The target was ethanolamine-phosphate cytidylyltransferase from the Burkholderia cepacia complex, possibly a single domain of the protein.

Target sequence: MRLVGYLSDTFDLFHVGHLNILRYAKEHCDYLVVGVATDELIHKTSGMHPVIPFNERLEIVRSVRSVDSAIADATGDWIDAWGVLQFDCLFDRAANVVSSAEKLGAGIAIPDVEVVHLKPLPTTSSASLRDTLESINRLARDVCFDVDPASLAIRRALQ

Starting minibinder (63 residues): GPSDDRRITLDDLIELAEIQFRFLSRRLERASDEDDLEEVAEIAEYFIQIFDLNVEQYREQNR

Predicted complex (target, then binder):
């Protein structure tokens, strides 16, 4: 029996917290499908634009070893994804599934889905990273104009 | 000790680095002018800072 799991996130500013969650999800299902929020969905729900555009965030997520398949999430509604994917497990990052029972309302058929609540890592969020990175990016622009990945990695390791 | 299922592992850090490197390499291959190179440099700054913060989290977890 193959258990299909589903998890959706923005995956902007991809970090080890994302990897940890994806690895955990894959350990609890046989096939992990991951939704990646579109730029339009992020803007509609948060008023912000992601640092990394959708196609690139999707490429990043597709390269993760624990991810079996990645798709666009244009609605943010796991019930829409379930209608297409018929997954068995939903990995809920933020108690939204409890609110989804209320969104379904009385008399609406609730999918037969096991909900697995994910504990957040205590130390990392994309919002906190965005604030930190913007401060550091301003400083780097003032100090160095010819930057490549190896030079930045060496410079940071020596700090 | 801490729960093994929620710990940041060294393999997680290595995988993050591999993902970051592959992404930047592809962007450099597609770069055609100085504006493209500057965009890659900005993304590289984000990636290095993310990696540094995640290494610090890994160290804090293992105290």
């Amino acid at each position: 029996m193959r258990l299909v799991g589903y998890l959706s996130d923005t995956f902007d500013l991809f970090h080890v917290g994302h990897l940890n969650i994806l690895r955990y999800a894959k350990e609890h299902c046989d096939y992990l499908v991951v939704g990646v929020a579109t730029d339009e969905l992020i803007h509609k729900t948060s008023g912000m634009h992601p640092v990394i555009p959708f196609n690139e965030r999707l490429e990043i997520v597709r390269s993760v070893r624990s991810v079996d398949s990645a798709i666009a999430d244009a609605t943010g509604d796991w019930i829409d994804a379930w209608g297409v994917l018929q997954f068995d497990c939903l990995f809920d990052r933020a108690a939204n599934v409890v609110s989804s029972a209320e969104k379904l309302g009385a008399g609406i058929a609730i999918p037969d889905v096991e909900v697995v609540h994910l504990k957040p890592l205590p130390t990392t969020s994309s919002a906190s990273l965005r604030d930190t990175l913007e401060s550091i990016n301003r400083l780097a622009r003032d100090v160095c104009f010819d930057v490549d990945p190896a030079s930045l990695a060496i410079r940071r390791a020596l700090q | 000790g801490p729960s093994d299922d929620r710990r940041i592992t060294l393999d997680d850090l290595i995988e993050l680095a591999e993902i970051q490197f592959r992404f930047l390499s592809r962007r450099l291959e597609r770069a055609s002018d100085e504006d493209d190179l500057e965009e890659v440099a900005e993304i590289a700054e984000y990636f290095i800072q993310i990696f540094d913060l995640n290494v610090e989290q890994y160290r804090e977890q293992n105290r």

The site combined a largely hydrophobic loop and helix start (Leu13 to Val16) with the charged residues Arg23, Glu56, Glu59 and Arg65, and a helix bearing Leu129, Leu133 and Ile136. The binder met it with an N-terminal loop and two helices. All structures and outcomes were computed, and no affinity was measured. Each trial mutated the template, the best binder up to that point.

## Trial 1: Asp11→Tyr

Asp11, in the binder's first helix, formed a salt bridge with target Arg65. With tyrosine there, predicted binding was unchanged, and the template was retained. The pose shifted and Tyr11 found no steady partner, suggesting that the bridge was dispensable.

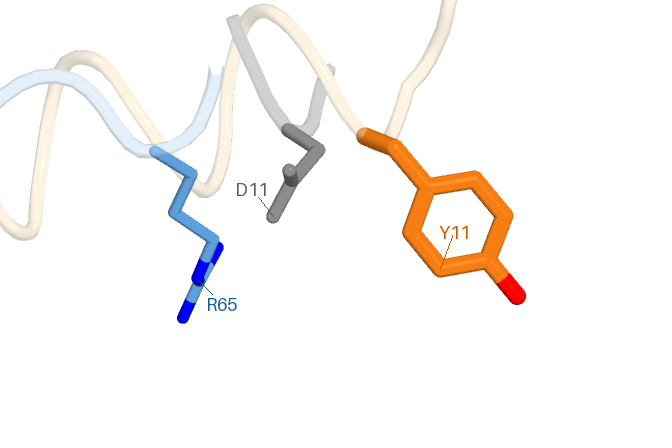
Asp11→Tyr beside target Arg65, with the old side chain gray, the new one orange and the target blue. Throughout, dashed lines are the polar contacts of just the one model drawn; some don't hold up in repeat predictions, and the text doesn't count them.

## Trial 2: Leu16→Ser

Leu16, in the first helix, lay against target Phe14 and His15. The serine variant ranked about the same and was not kept. In a shifted pose, Ser16 touched target His15 and Val16, while binder Ile19 and Gln20 reached target Phe14, perhaps compensating for the smaller side chain.

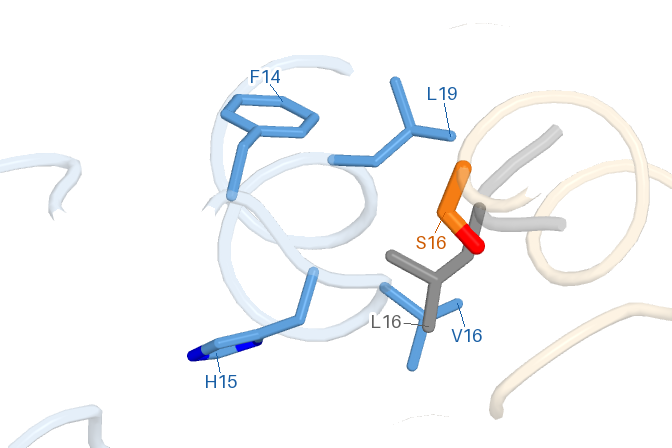
Leu16→Ser with target Phe14, His15, Val16 and Leu19.

## Trial 3: Gln57→Asn

Gln57, in the second helix, hydrogen-bonded to target Thr124 and the Thr123 backbone. Shortening it left predicted binding essentially unchanged, so glutamine stayed. Asn57 only grazed Thr123, implying that those bonds contributed little.

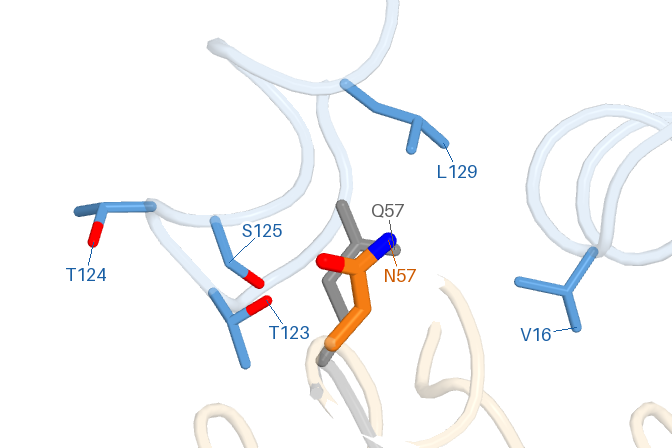
Gln57→Asn near target Thr123 and Thr124.

## Trial 4: Phe23→Ile and Glu45→Ile

Phe23, in the first helix, rested on target Glu56 and Ile60, while Glu45, in the second, scarcely reached target Leu152. The calculation strongly disfavored the pair. Ile23 contacted target Glu59 and Ile60, and Ile45 had no steady partner. Losing the broad aromatic face was a plausible cause, although neither mutation was tested alone.

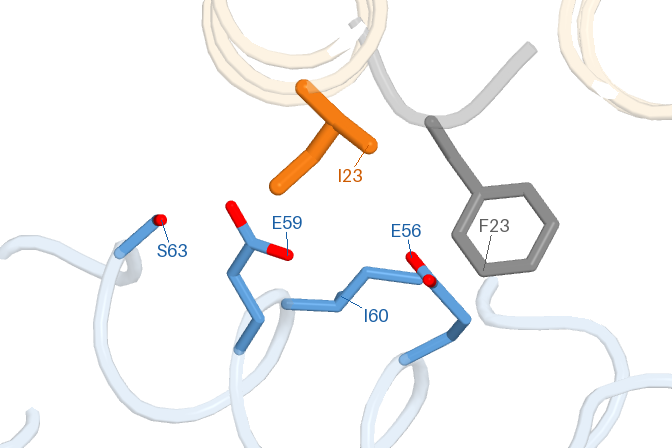
Phe23→Ile with target Glu56, Glu59, Ile60 and Ser63.

## Trial 5: Asp11→Asn and Arg27→Glu

These first-helix residues formed salt bridges, Asp11 with target Arg65 and Arg27 with target Glu56. The variant ranked far worse and could not be placed reliably on the target. Since position 11 had tolerated tyrosine, the likelier cause was Glu27, which would set one carboxylate against another.

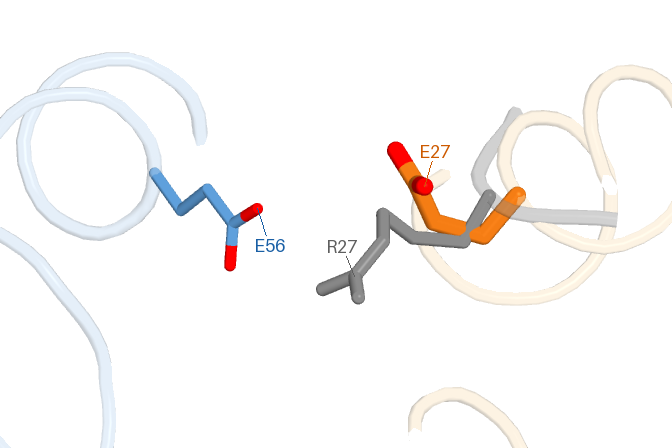
Arg27→Glu beside target Glu56, overlaid on the template's pose.

## Trial 6: Arg6→Thr

Arg6, in the N-terminal loop, lay on target Tyr24 and hydrogen-bonded to target Asn20 and the Lys119 backbone. Threonine improved predicted binding, and this variant became the template. Thr6 settled against target Leu121. Binder Ile19 traded target Val64 for Phe14 and Ile60, and binder Phe23 gained target Ile52. The shorter residue may have let the first helix seat better on hydrophobic surface, outweighing the lost polar contacts.

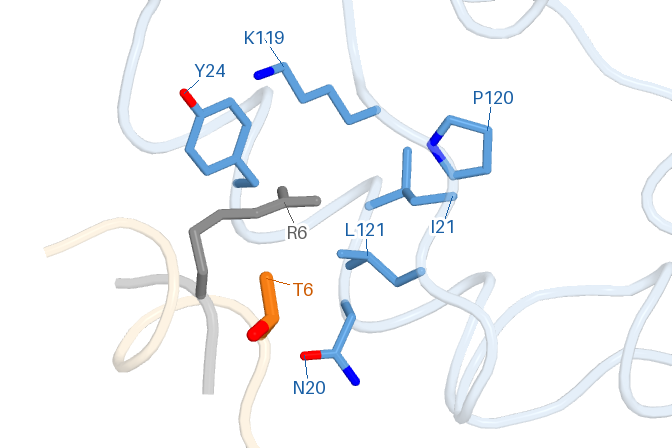
Arg6→Thr with target Asn20, Tyr24, Lys119 and Leu121.

## Trial 7: Glu42→Ala

Glu42, in the second helix, leaned on target Pro149. The alanine variant was inferior by the score. Ala42 made no steady contact, the pose shifted, and binder Thr6 and Ile19 lost their newly acquired packing. The long glutamate may have helped hold the binder's orientation.

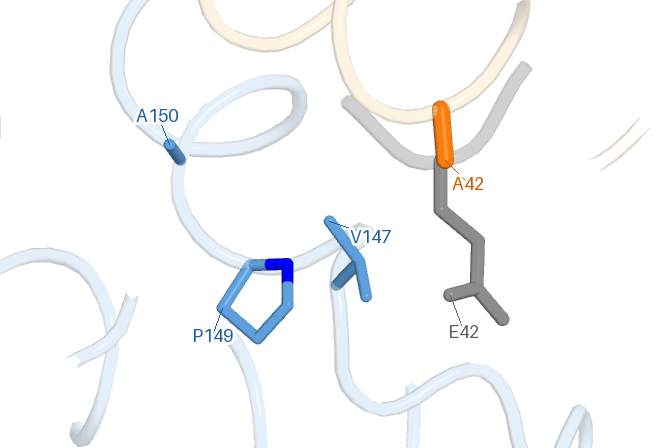
Glu42→Ala near target Val147, Pro149 and Ala150.

## Trial 8: Tyr46→Val and Asn54→Ala

In the second helix, Tyr46 contacted target Leu13, Val51, Ala150 and Ile154, while Asn54 touched target Val16 and hydrogen-bonded to its backbone. Predicted binding was sharply reduced, and no dependable pose emerged. Removing a large ring and a polar anchor together may have left the helix unsupported, but their separate effects were unresolved.

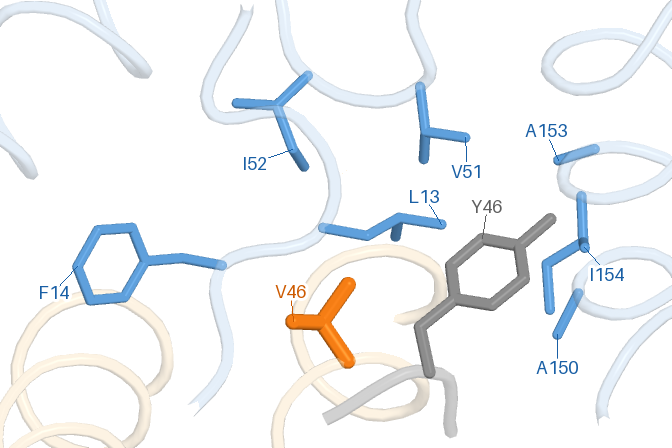
Tyr46→Val overlaid on the template's pose, with target Leu13, Val51, Ala150 and Ile154.

## Trial 9: Asp12→Arg and Phe23→Tyr

In the first helix, Asp12 touched target Val16 and paired with target Arg23, while Phe23 covered target Ile52, Glu56 and Ile60. This variant was predicted to bind much more weakly. In a shifted pose, Arg12 hydrogen-bonded to target Asn20 but sat close to the positive Arg23. Tyr23 gained a hydrogen bond to target Glu56 and left Ile52. Repulsion, poorer packing or both probably outweighed the new bonds.

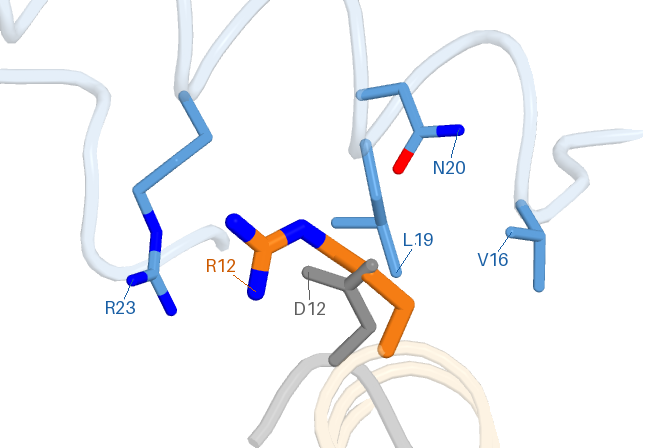
Asp12→Arg with target Val16, Leu19, Asn20 and Arg23.

## Trial 10: Glu15→Arg and Leu16→Phe

Glu15, in the first helix, lay on target Leu19 and engaged target Arg65 through both a salt bridge and a backbone hydrogen bond. Its neighbor Leu16 touched target Phe14, His15 and Val16. The pair ranked far worse and gave no trustworthy pose. Arg15 would be expected to repel target Arg65, and Phe16 may have crowded a position that had accepted serine.

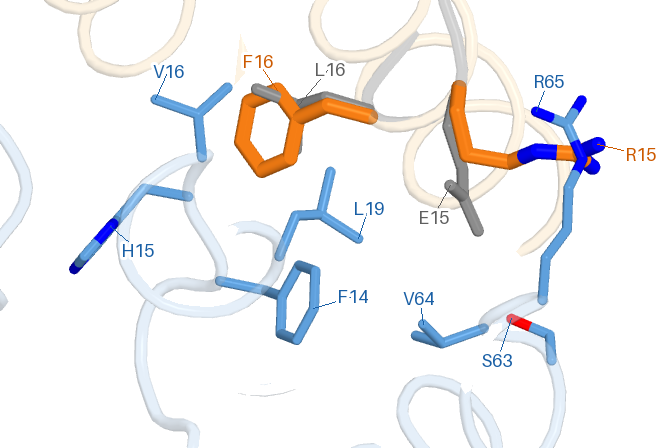
Glu15→Arg and Leu16→Phe overlaid on the template's pose, with target Phe14, His15, Leu19 and Arg65.

## Trial 11: Ile8→Met and Glu42→Asp

Loop residue Ile8 touched target Val16, and Glu42 touched target Pro149. Though chemically conservative, the combination was strongly disfavored by the calculation. Met8 still reached Val16, but Asp42 had no steady partner and binder Thr6 moved from target Leu121 to Lys119. As with Ala42, insufficient reach may have contributed, but the contacts did not explain so large a drop.

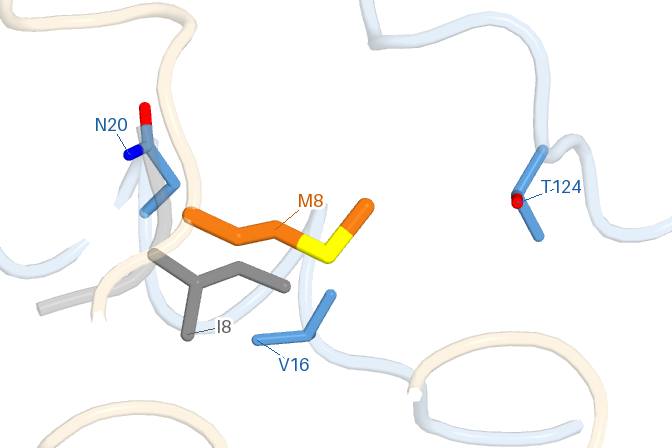
Ile8→Met with target Val16, Asn20 and Thr124.

## Trial 12: Ile8→Pro and Tyr46→Gln

Ile8 rested on target Val16, and Tyr46 on the hydrophobic patch around target Leu13 and Val51. The variant ranked worse. Pro8 kept the Val16 contact, whereas Gln46 met target Leu133 in a shifted pose. A polar amide may have suited this nonpolar surface poorly, or proline may have constrained the loop.

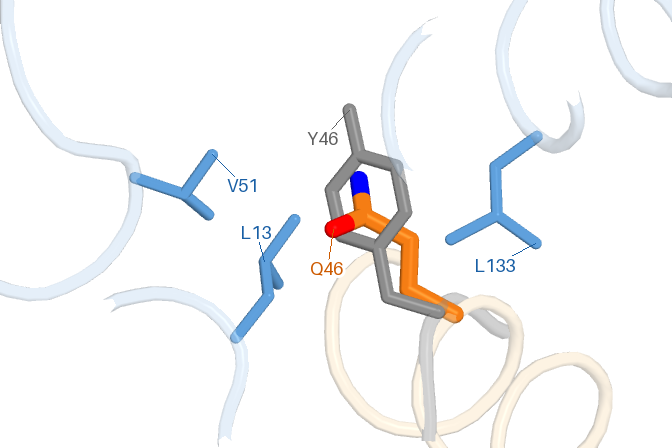
Tyr46→Gln with target Leu13, Val51 and Leu133, the old binder overlaid on the new pose.

## Trial 13: Gln49→Val

Gln49, in the second helix, lay against target Leu133. Valine reduced predicted binding. Val49 touched both Leu133 and Ile136, but binder Ile19 lost target Phe14 and Ile60, binder Phe23 lost target Ile52, and binder Glu39 approached the like-charged target Glu56. The local gain apparently came at the expense of the fit elsewhere.

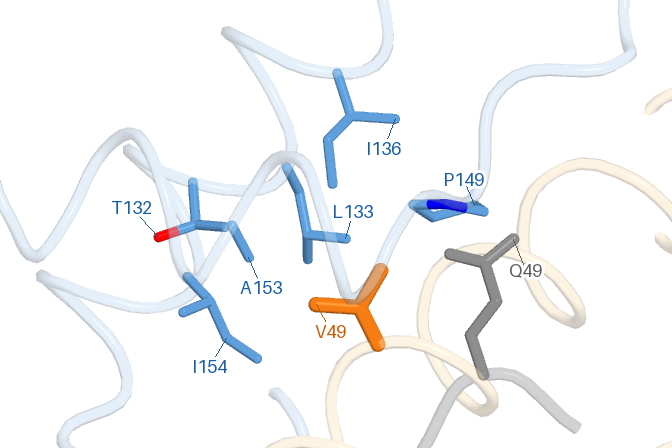
Gln49→Val with target Thr132, Leu133 and Ile136.

## Trial 14: Tyr46→Val and Ile50→Ala

Tyr46 occupied the patch around target Leu13 and Val51, while Ile50, one turn along, contacted target Leu13, His15 and Leu129. The double mutant was superior by the score and became the template.

The pose shifted, bringing Val46 onto target Leu129, Thr132 and Leu133, with Ala50 just brushing Leu129. Binder Glu42 and Glu45 gained target Ile136, and binder Gln20 hydrogen-bonded to the target Phe14 backbone. Reducing both side chains probably let the second helix settle against the target's helix. Val46 had fared very differently alongside Ala54, so its effect appeared to depend on context.

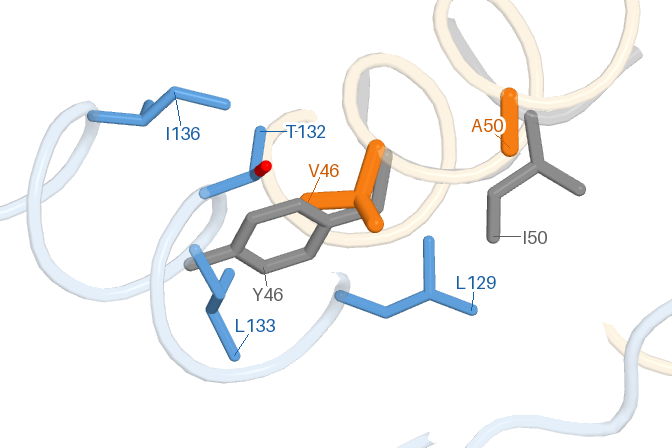
Tyr46→Val and Ile50→Ala with target Leu129, Thr132, Leu133 and Ile136, the old binder overlaid on the new pose.

## Trial 15: Glu15→Trp and Arg30→Tyr

In the first helix, Glu15 contacted target Leu19 and Arg65, hydrogen-bonding to the latter's backbone, and Arg30 formed a salt bridge with target Glu56. Predicted binding fell steeply, leaving the pose uncertain. Both mutations put bulky neutral rings where charges had complemented the target, and either could have been responsible.

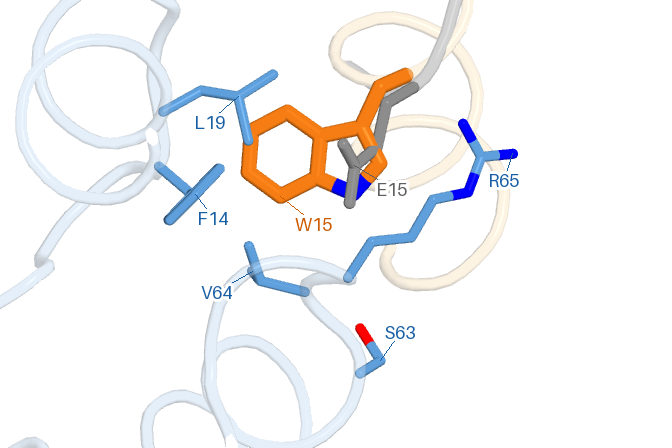
Glu15→Trp overlaid on the template's pose, with target Leu19, Val64 and Arg65.

## Trial 16: Asn54→Gln

Asn54 touched target Val16 and, in this template, hydrogen-bonded to target Thr124. The glutamine variant was predicted to bind more weakly. Gln54 stayed on Val16 but bonded to its backbone instead of Thr124, suggesting that the shorter amide better fitted this gap.

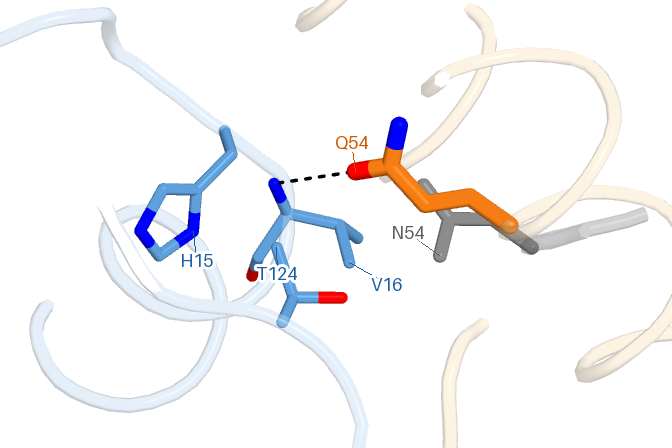
Asn54→Gln with target His15, Val16 and Thr124.

## The final design and the target's preferences

The best design came from trial 14 and carried Arg6→Thr, Tyr46→Val and Ile50→Ala. It ranked better than the starting binder, and its interface was predicted with confidence.

Final sequence: GPSDDTRITLDDLIELAEIQFRFLSRRLERASDEDDLEEVAEIAEVFIQAFDLNVEQYREQNR

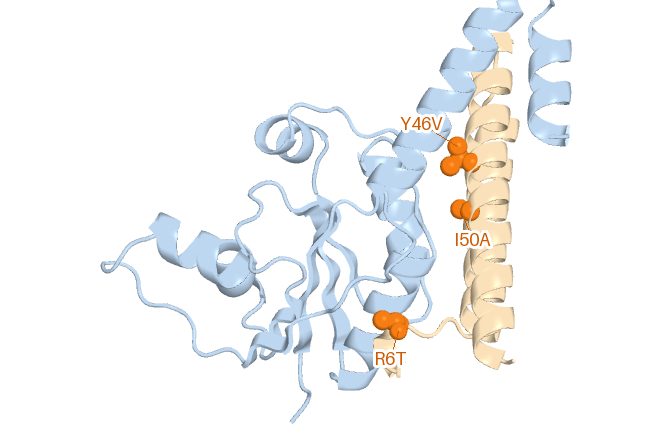
The final complex, with the target pale blue, the binder pale orange and side chains differing from the start as orange spheres.

The predictions favored a nonpolar center flanked by complementary charges. Binder Ile8, Leu16, Ile19 and Phe47 covered the target's Leu13 to Val16 segment, and binder Phe23 presented an aromatic face to target Ile52 and Ile60. Acidic binder residues 12, 15 and 18 faced target Arg23 and Arg65, while binder arginines 26, 27 and 30 paired with target Glu59 and Glu56.

Elsewhere on the binder, the calculation favored threonine over arginine at 6, small nonpolar residues at 46 and 50 together, a long glutamate at 42, glutamine over valine at 49, and asparagine at 54. Positions 11, 16 and 57 each tolerated a substitution. The predictions argued against reversing the charges at 12, 15 or 27, placing bulky rings at 15 and 30, or replacing Phe23, although these cautions all rested on paired mutations.